# Minibinder variants against a phage protein

Target, a phage protein: MNTQKQIALDAIELVRPAIERLFSRTNRQELHIVVMDPRLKPWESSFEEAVLVETSIGQPDAWTIPFDQLARKKAQQAWRDSQANINHQTAHPSSLRDDDVLYYGSFVYGNVVVACSGVQQWYDMLISGWIALAIEQLTINDYQLQKTNNPTQTYRREQ

Starting minibinder: GSGLTEPEAVEEVQRLQRQLREAVRAVRETGSSPEALARYYEVYGAFQDLMAEDPEGFDAFIRAN

In silico complex, binder last:
Amino acid sequence: MNTQKQIALDAIELVRPAIERLFSRTNRQELHIVVMDPRLKPWESSFEEAVLVETSIGQPDAWTIPFDQLARKKAQQAWRDSQANINHQTAHPSSLRDDDVLYYGSFVYGNVVVACSGVQQWYDMLISGWIALAIEQLTINDYQLQKTNNPTQTYRREQ
Amino acid sequence: GSGLTEPEAVEEVQRLQRQLREAVRAVRETGSSPEALARYYEVYGAFQDLMAEDPEGFDAFIRAN
């Protein structure tokens, strides 16, 4: 039985070989990943409290582009609006705020919000989508394992 | 264009971002009038096209901003 944080870390590890393949294709090697807690909503917590996982790939101490700040901004906007940045920008731009980013690289699947920065924005969104879907499916897998070990249980237990 | 120096590429991305910010404001202020939306999507498309065509210029823009 796994915590939400452990599931998110496992999802990132599941996706990591694909991220590394994209690095080779694009001659990039830096990425910052932000995963929001699917249990927390913007009306009940601050963004900082709602960050479940934040992790970097590469050498963040040497970054001249603040990939961490960019990814956090993408995540905050996607979490606030329950949609990927590009969907907001294309479907209802009237609700964009003055300080919103106008590039993209996030994904929302159900309650799972992920954002990345470090590659081109379309690859940042792709990686975010891979992680978001992996989180959802690993959550289902954890529930199935709990049911196998506790046959009368009808709900997922977080430990 | 493809012949832009790094400072010229940064200026072009900055120019489009300013125009895009202005277009967002117009959409908000006019209650999403058809004219404001058309202008927004024109500038949004140009901004997205530039970032796709000149990824190095986009990186330089991010470093400068």
């Amino acid at each position: 039985m796994n915590t939400q944080k452990q599931i998110a870390l496992d999802a990132i590890e599941l996706v990591r070989p694909a991220i590394e393949r994209l690095f080779s294709r694009t001659n990039r090697q830096e990425l910052h990943i932000v995963v929001m807690d699917p249990r927390l909503k913007p009306w009940e917590s601050s963004f900082e409290e709602a960050v479940l996982v934040e992790t970097s790939i590469g050498q963040p101490d040497a970054w001249t582009i603040p990939f961490d700040q960019l990814a956090r901004k993408k995540a905050q906007q996607a979490w606030r609006d329950s949609q990927a940045n590009i969907n907001h920008q294309t479907a209802h731009p009237s609700s964009l705020r003055d300080d919103d980013v106008l590039y993209y690289g996030s994904f929302v699947y159900g309650n799972v919000v992920v954002a990345c920065s470090g590659v081109q924005q379309w690859y940042d969104m792709l990686i975010s989508g891979w992680i978001a879907l992996a989180i959802e499916q690993l959550t289902i897998n954890d529930y199935q394992l709990q049911k196998t070990n506790n046959p009368t249980q009808t709900y997922r237990r977080e430990q | 264009g493809s012949g832009l120096t790094e400072p010229e590429a940064v200026e072009e991305v900055q120019r489009l971002q300013r125009q895009l910010r202005e277009a967002v404001r117009a959409v908000r202020e006019t209650g999403s009038s058809p004219e404001a939306l058309a202008r927004y999507y024109e500038v949004y498309g140009a901004f997205q096209d530039l970032m796709a065509e000149d990824p190095e210029g986009f990186d330089a823009f991010i470093r400068a901003n």

All structures and binding effects described here were computed, and none was measured.

## Polar contacts of helix 2

The first candidate, Y44F, scored far below the starting design. Binder Tyr44 had lain against target Gln89 and Thr90 and made a hydrogen bond to Gln89. Phenylalanine kept the ring without the hydroxyl, so the lost bond was the likely cause, although the variant could not be placed reliably on the target.

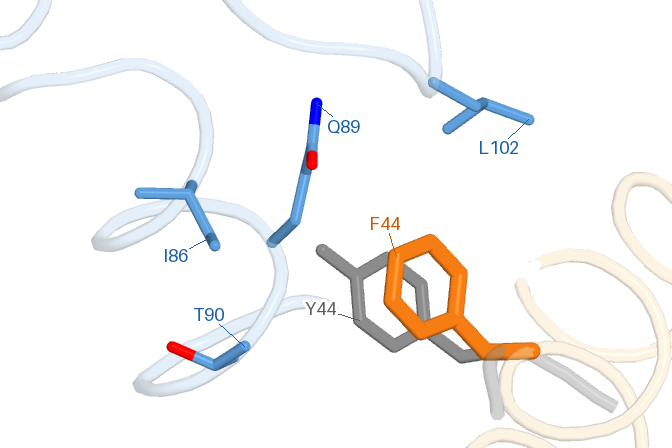
Y44F overlaid on the earlier pose near target Gln89 and Thr90, with the old side chain gray, the new one orange and target residues blue. Only one of the repeated predictions is pictured each time, with dashes for its possible hydrogen bonds; the text follows the consensus of the predictions, so the two can differ.

Q48D, one helical turn along, brought a large predicted loss. Binder Gln48 had been hydrogen-bonded to target Gln121, and with aspartate no trustworthy binding mode emerged. Being shorter, negatively charged and unable to donate a hydrogen bond, the new side chain probably could not stand in for the amide.

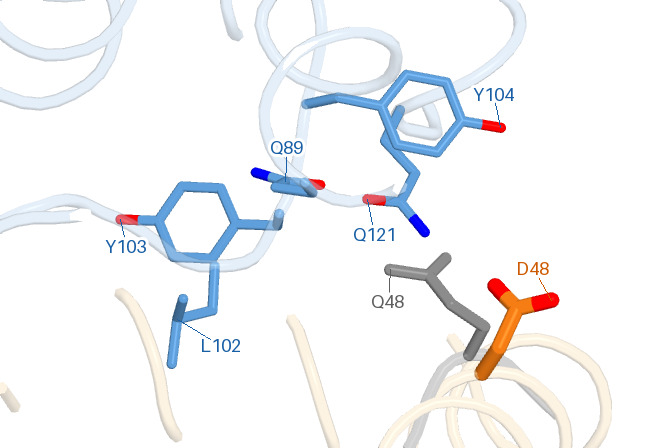
Q48D overlaid on the earlier pose near target Leu102, Tyr103 and Gln121.

## Around target Leu102 and Tyr103

With L20V in helix 1, the modelled interaction got stronger, and this candidate replaced the start as the parent for further changes. Valine touched target Leu102, as leucine had. Meanwhile, binder Arg28 gained a hydrogen bond to the backbone of target Ser94 and lost its salt bridge to Asp98. A smaller hydrophobic side chain may have let the helix settle more comfortably against the target.

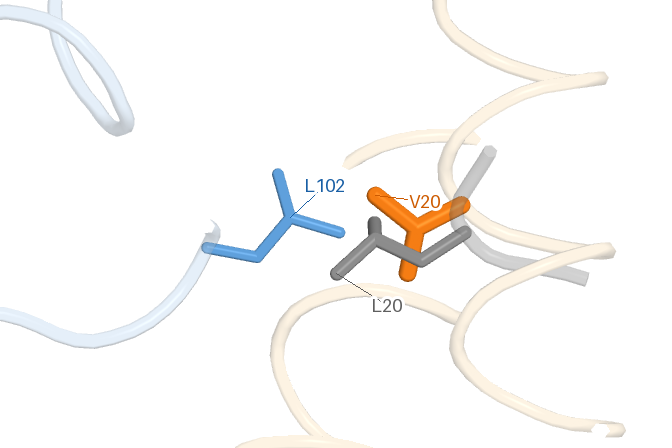
L20V beside target Leu102.

F58I, in helix 3, scored below the parent. Binder Phe58 had rested on target Tyr103, whereas isoleucine found no lasting partner on the target. Binder Phe47 picked up a contact with Tyr103, but binder Ile62 came away from target Leu70. The branched side chain seemed to lack the reach of the ring.

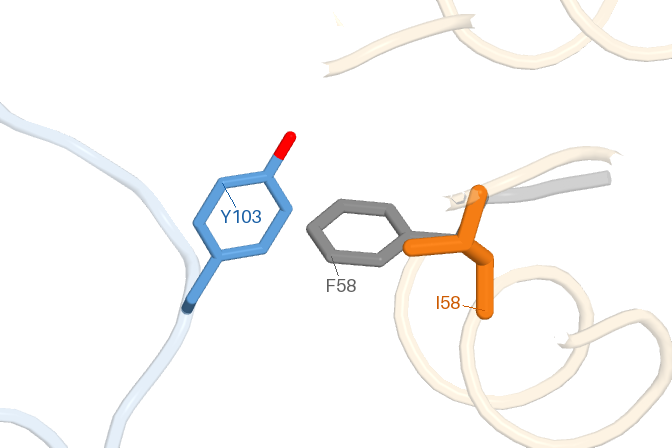
F58I beside target Tyr103.

V20F made the modelled interaction much weaker. Phenylalanine still met target Leu102, and some new packing appeared nearby, including binder Val24 against target Arg97. However, binder Arg21 lost its hydrogen bonds to the target backbone at Asp98 and Asp100, and binder Arg28 lost its bond to Ser94. The bulky ring plausibly pushed helix 1 out of the alignment those bonds required.

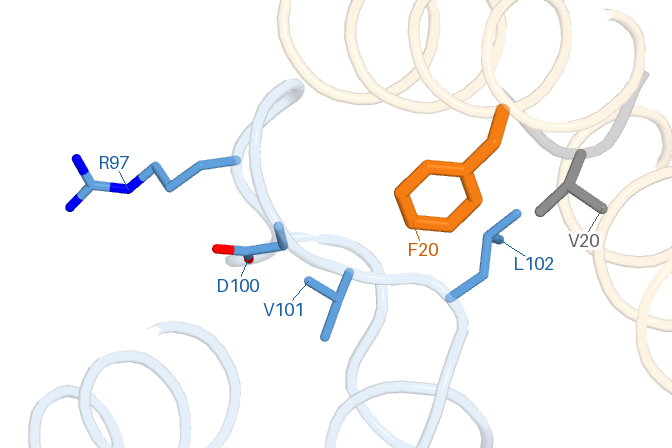
V20F among target Arg97, Asp100, Val101 and Leu102.

M51I, in helix 2, gave a predicted gain and was carried forward with L20V. Binder Met51 had packed against target Tyr103, while isoleucine only grazed Tyr103 and Gln121. These lighter contacts did not explain the improvement, though a less flexible side chain might have cost less to hold in place.

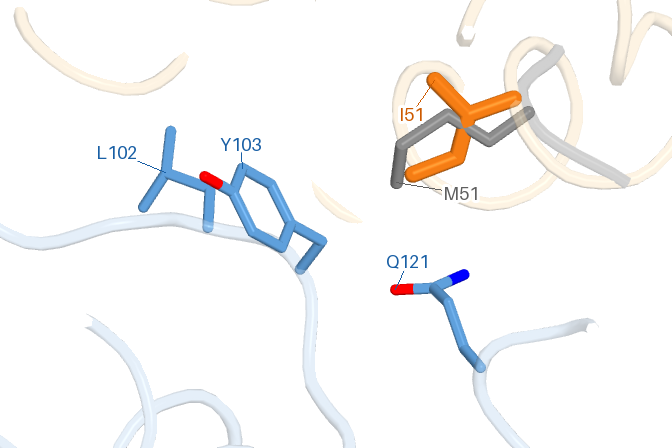
M51I near target Leu102, Tyr103 and Gln121.

Against this new parent, F58H produced a predicted loss. Histidine stayed on target Tyr103, and binder Phe47, Ile51 and Phe61 also closed in on that residue, while binder Ile62 left it. Touching Tyr103 was evidently not sufficient, and the smaller, more polar ring was probably a poorer hydrophobic partner than phenylalanine.

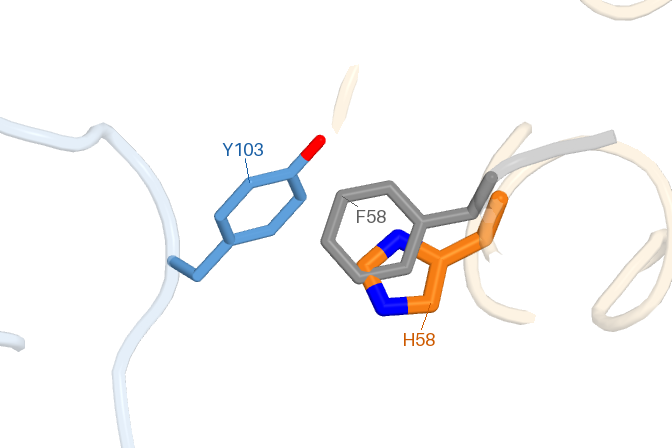
F58H beside target Tyr103.

The helix 2 candidate F47V fell far below the parent. Valine kept the contact that binder Phe47 had made with target Leu102, but the binder shifted on the target. Binder Arg21 lost its bonds to the target backbone at Asp98 and Asp100, as did binder Arg28 at Ser94. This suggested that the large ring helped set the binder's orientation, and with it the hydrogen bonds of a different helix.

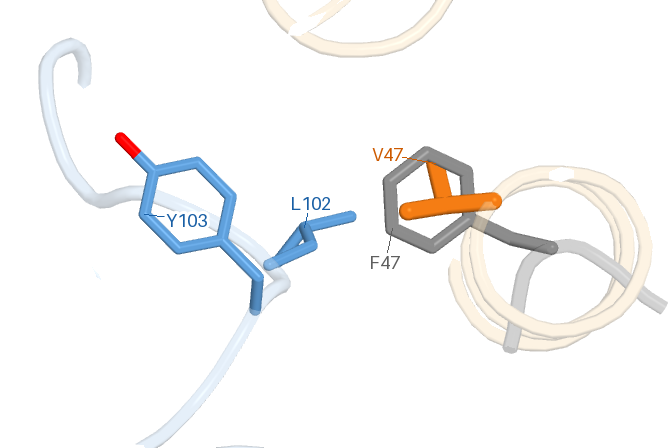
F47V near target Leu102 and Tyr103.

A large predicted loss followed from F58L. Leucine did not maintain the contact between binder Phe58 and target Tyr103, and nothing formed elsewhere to compensate. Hydrophobic character alone apparently could not replace a broad, flat aromatic face.

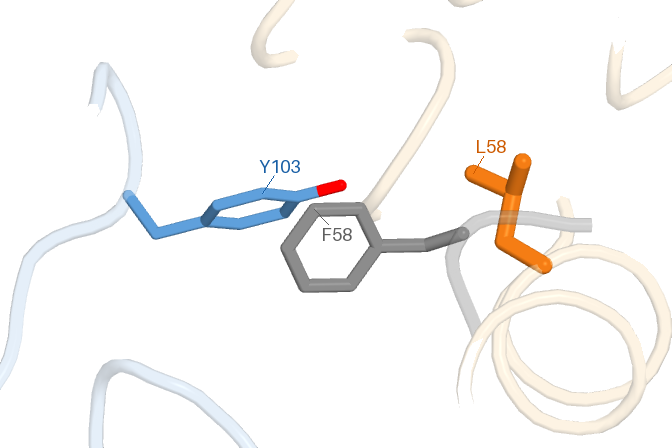
F58L beside target Tyr103.

F58V also left the modelled interaction much weaker. Valine merely brushed target Tyr103, where phenylalanine had been seated against it, and binder Arg63 lost its contact with target Ile65. So short a side chain probably left this part of helix 3 poorly supported.

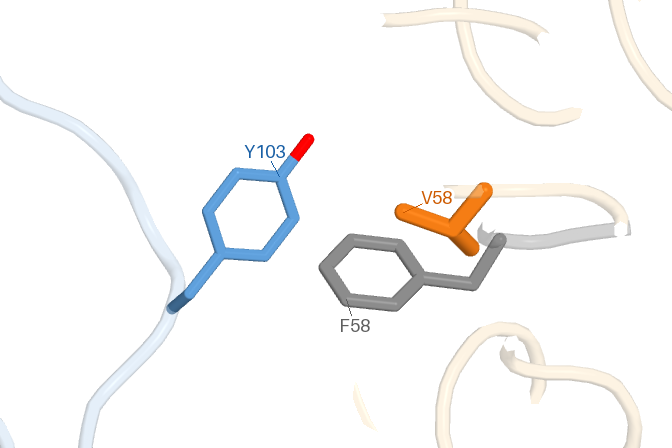
F58V beside target Tyr103.

## Helix 1 at target Leu96, and the start of helix 2

V24I scored level with the parent and was not kept. Isoleucine lay against target Leu96 just as binder Val24 had, and a salt bridge in the parent between binder Arg25 and target Asp98 disappeared. The site seemed to accept an extra carbon without rewarding it.

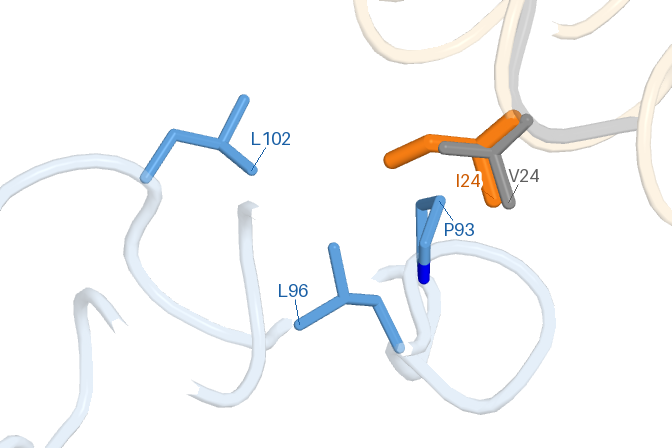
V24I near target Pro93, Leu96 and Leu102.

With V24L, the modelled interaction was essentially unchanged, so valine stayed. Leucine reached target Pro93 in addition to Leu96, while binder Arg25 again lost its salt bridge to target Asp98. The two effects may have cancelled, or both may have been minor.

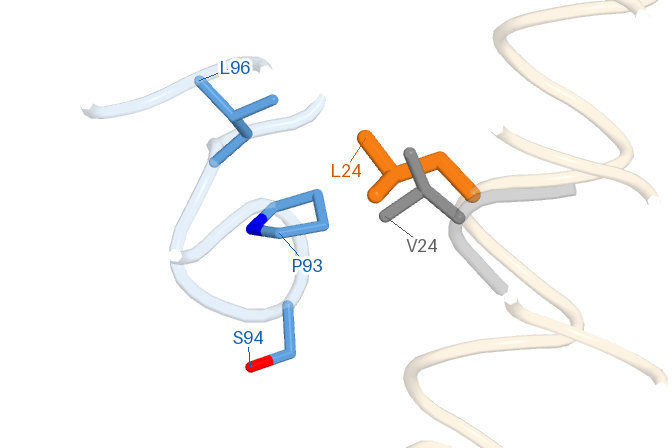
V24L near target Pro93, Ser94 and Leu96.

P34A brought neither a predicted gain nor a loss, and the parent was retained. At this position early in helix 2, neither proline nor alanine was in regular contact with the target. The bridge from binder Arg25 to target Asp98 vanished here too, which suggested that it contributed little.

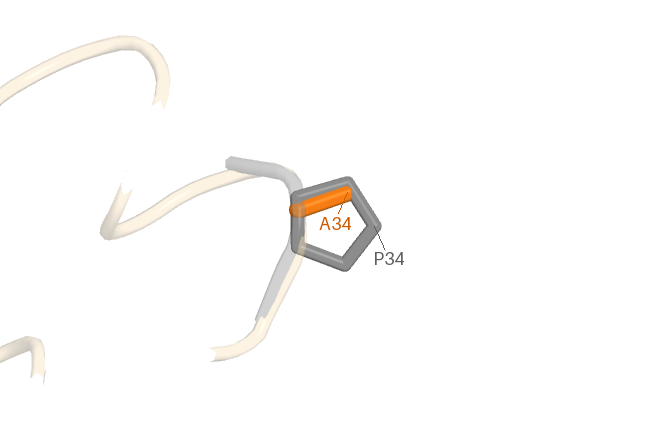
P34A, with no target residue close enough to be drawn.

## Helix 3 at target Tyr103

F58Y scored below the parent. Tyrosine made only glancing contact with target Tyr103 and Gln121, in place of phenylalanine's packing on Tyr103, although binder Gln17 gained a contact with target Leu102. The added hydroxyl may have displaced the ring or been costly to bury. Together with the histidine and aliphatic candidates, this pointed to a site suited to a plain, nonpolar phenyl ring.

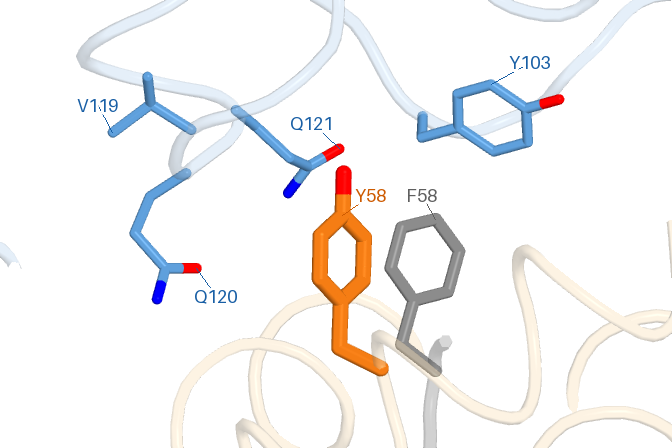
F58Y among target Tyr103, Val119, Gln120 and Gln121.

## The target stretch from Pro93 to Asp98

R28V, in binder helix 1, caused a large predicted loss. In the parent, binder Arg28 had leaned on target Ser94, hydrogen-bonded to the backbone of Ser94 and Leu96, and once more showed a salt bridge to Asp98. The valine variant had no dependable placement on the target. A short, uncharged side chain without hydrogen bond donors presumably could not replace that anchor.

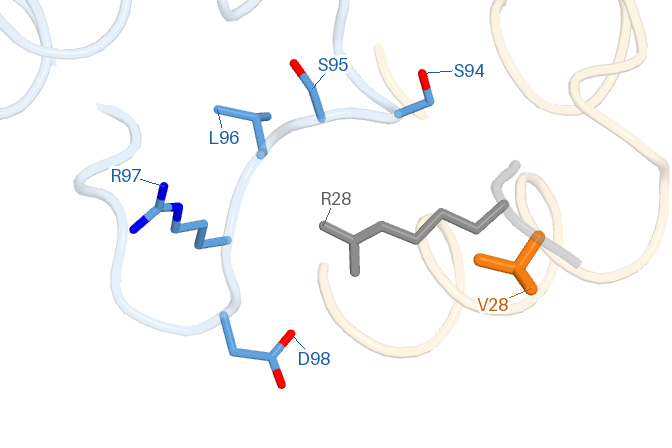
Binder R28V overlaid on the earlier pose near target Ser94, Leu96 and Asp98.

L37Y in helix 2 came out about even with the parent and was not carried forward. Binder Leu37 had only skimmed target Pro93, and tyrosine made fuller contact with it. Binder Gln17 also met target Leu102, and binder Val24 met target Ser94. Aromatic rings often pair well with proline, and the contacts did not reveal why the extra packing brought no benefit.

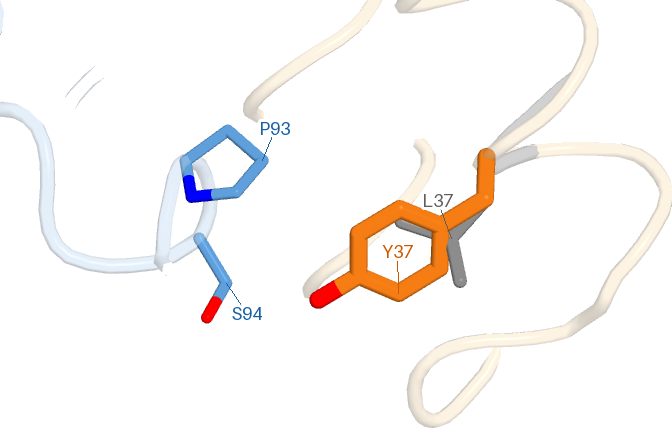
L37Y near target Pro93 and Ser94.

## Helix 3 at target Arg28

P55Q strengthened the modelled interaction and was kept. Binder Pro55 had scarcely reached the target's own Arg28, a loop residue, whereas glutamine packed against it. A longer, polar side chain may have been a better neighbour for this charged residue, although no hydrogen bond between them appeared.

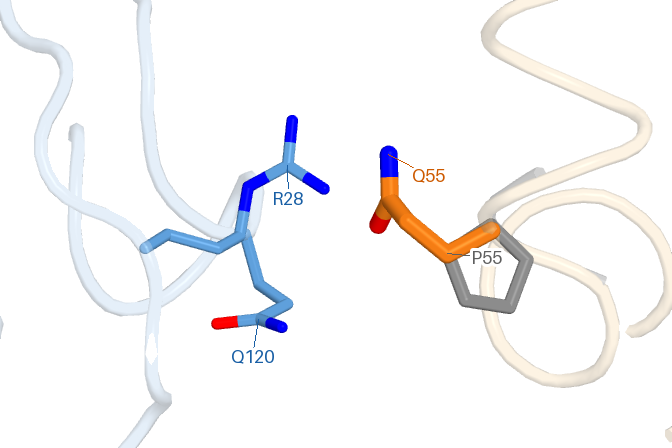
P55Q near target Arg28 and Gln120.

## The interface as a whole

The best design was L20V+M51I+P55Q, which scored far above the start and had a confidently predicted interface.

Its sequence: GSGLTEPEAVEEVQRLQRQVREAVRAVRETGSSPEALARYYEVYGAFQDLIAEDQEGFDAFIRAN

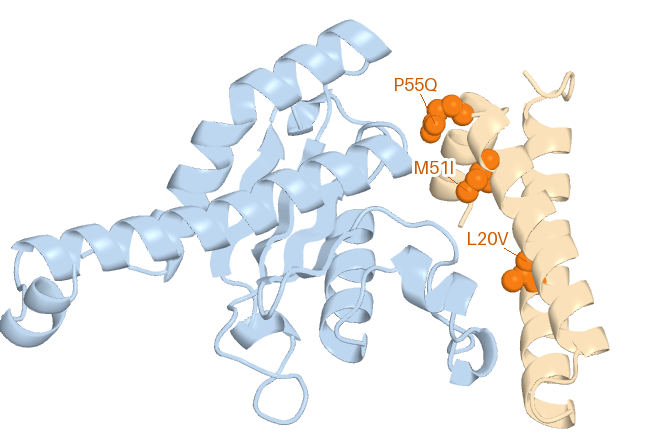
The final complex, with the target pale blue, the binder pale orange and the side chains of L20V+M51I+P55Q as orange spheres.

The predictions favored closely fitted hydrophobic side chains around target Leu102 and Tyr103. That meant a small valine at binder position 20, phenylalanine at 47 and 58, and isoleucine over methionine at 51.

Around these, they favored polar groups with enough reach: binder Tyr44 bonding to target Gln89, binder Gln48 to target Gln121 and the Leu102 backbone, and binder Arg28 to the target backbone at Ser94 and Leu96. Glutamine was preferred to proline at binder position 55, against target Arg28. Binder Arg21 was never changed, but its bonds to the target backbone were missing in two candidates with large predicted losses, so they appeared worth preserving.

Binder positions 24, 34 and 37 tolerated the changes tried without improving. The changes to avoid, according to the predictions, were a bulky ring at 20, a short valine at 28 or 47, removal of the hydroxyl at 44, aspartate at 48, and an aliphatic side chain or a more polar ring at 58.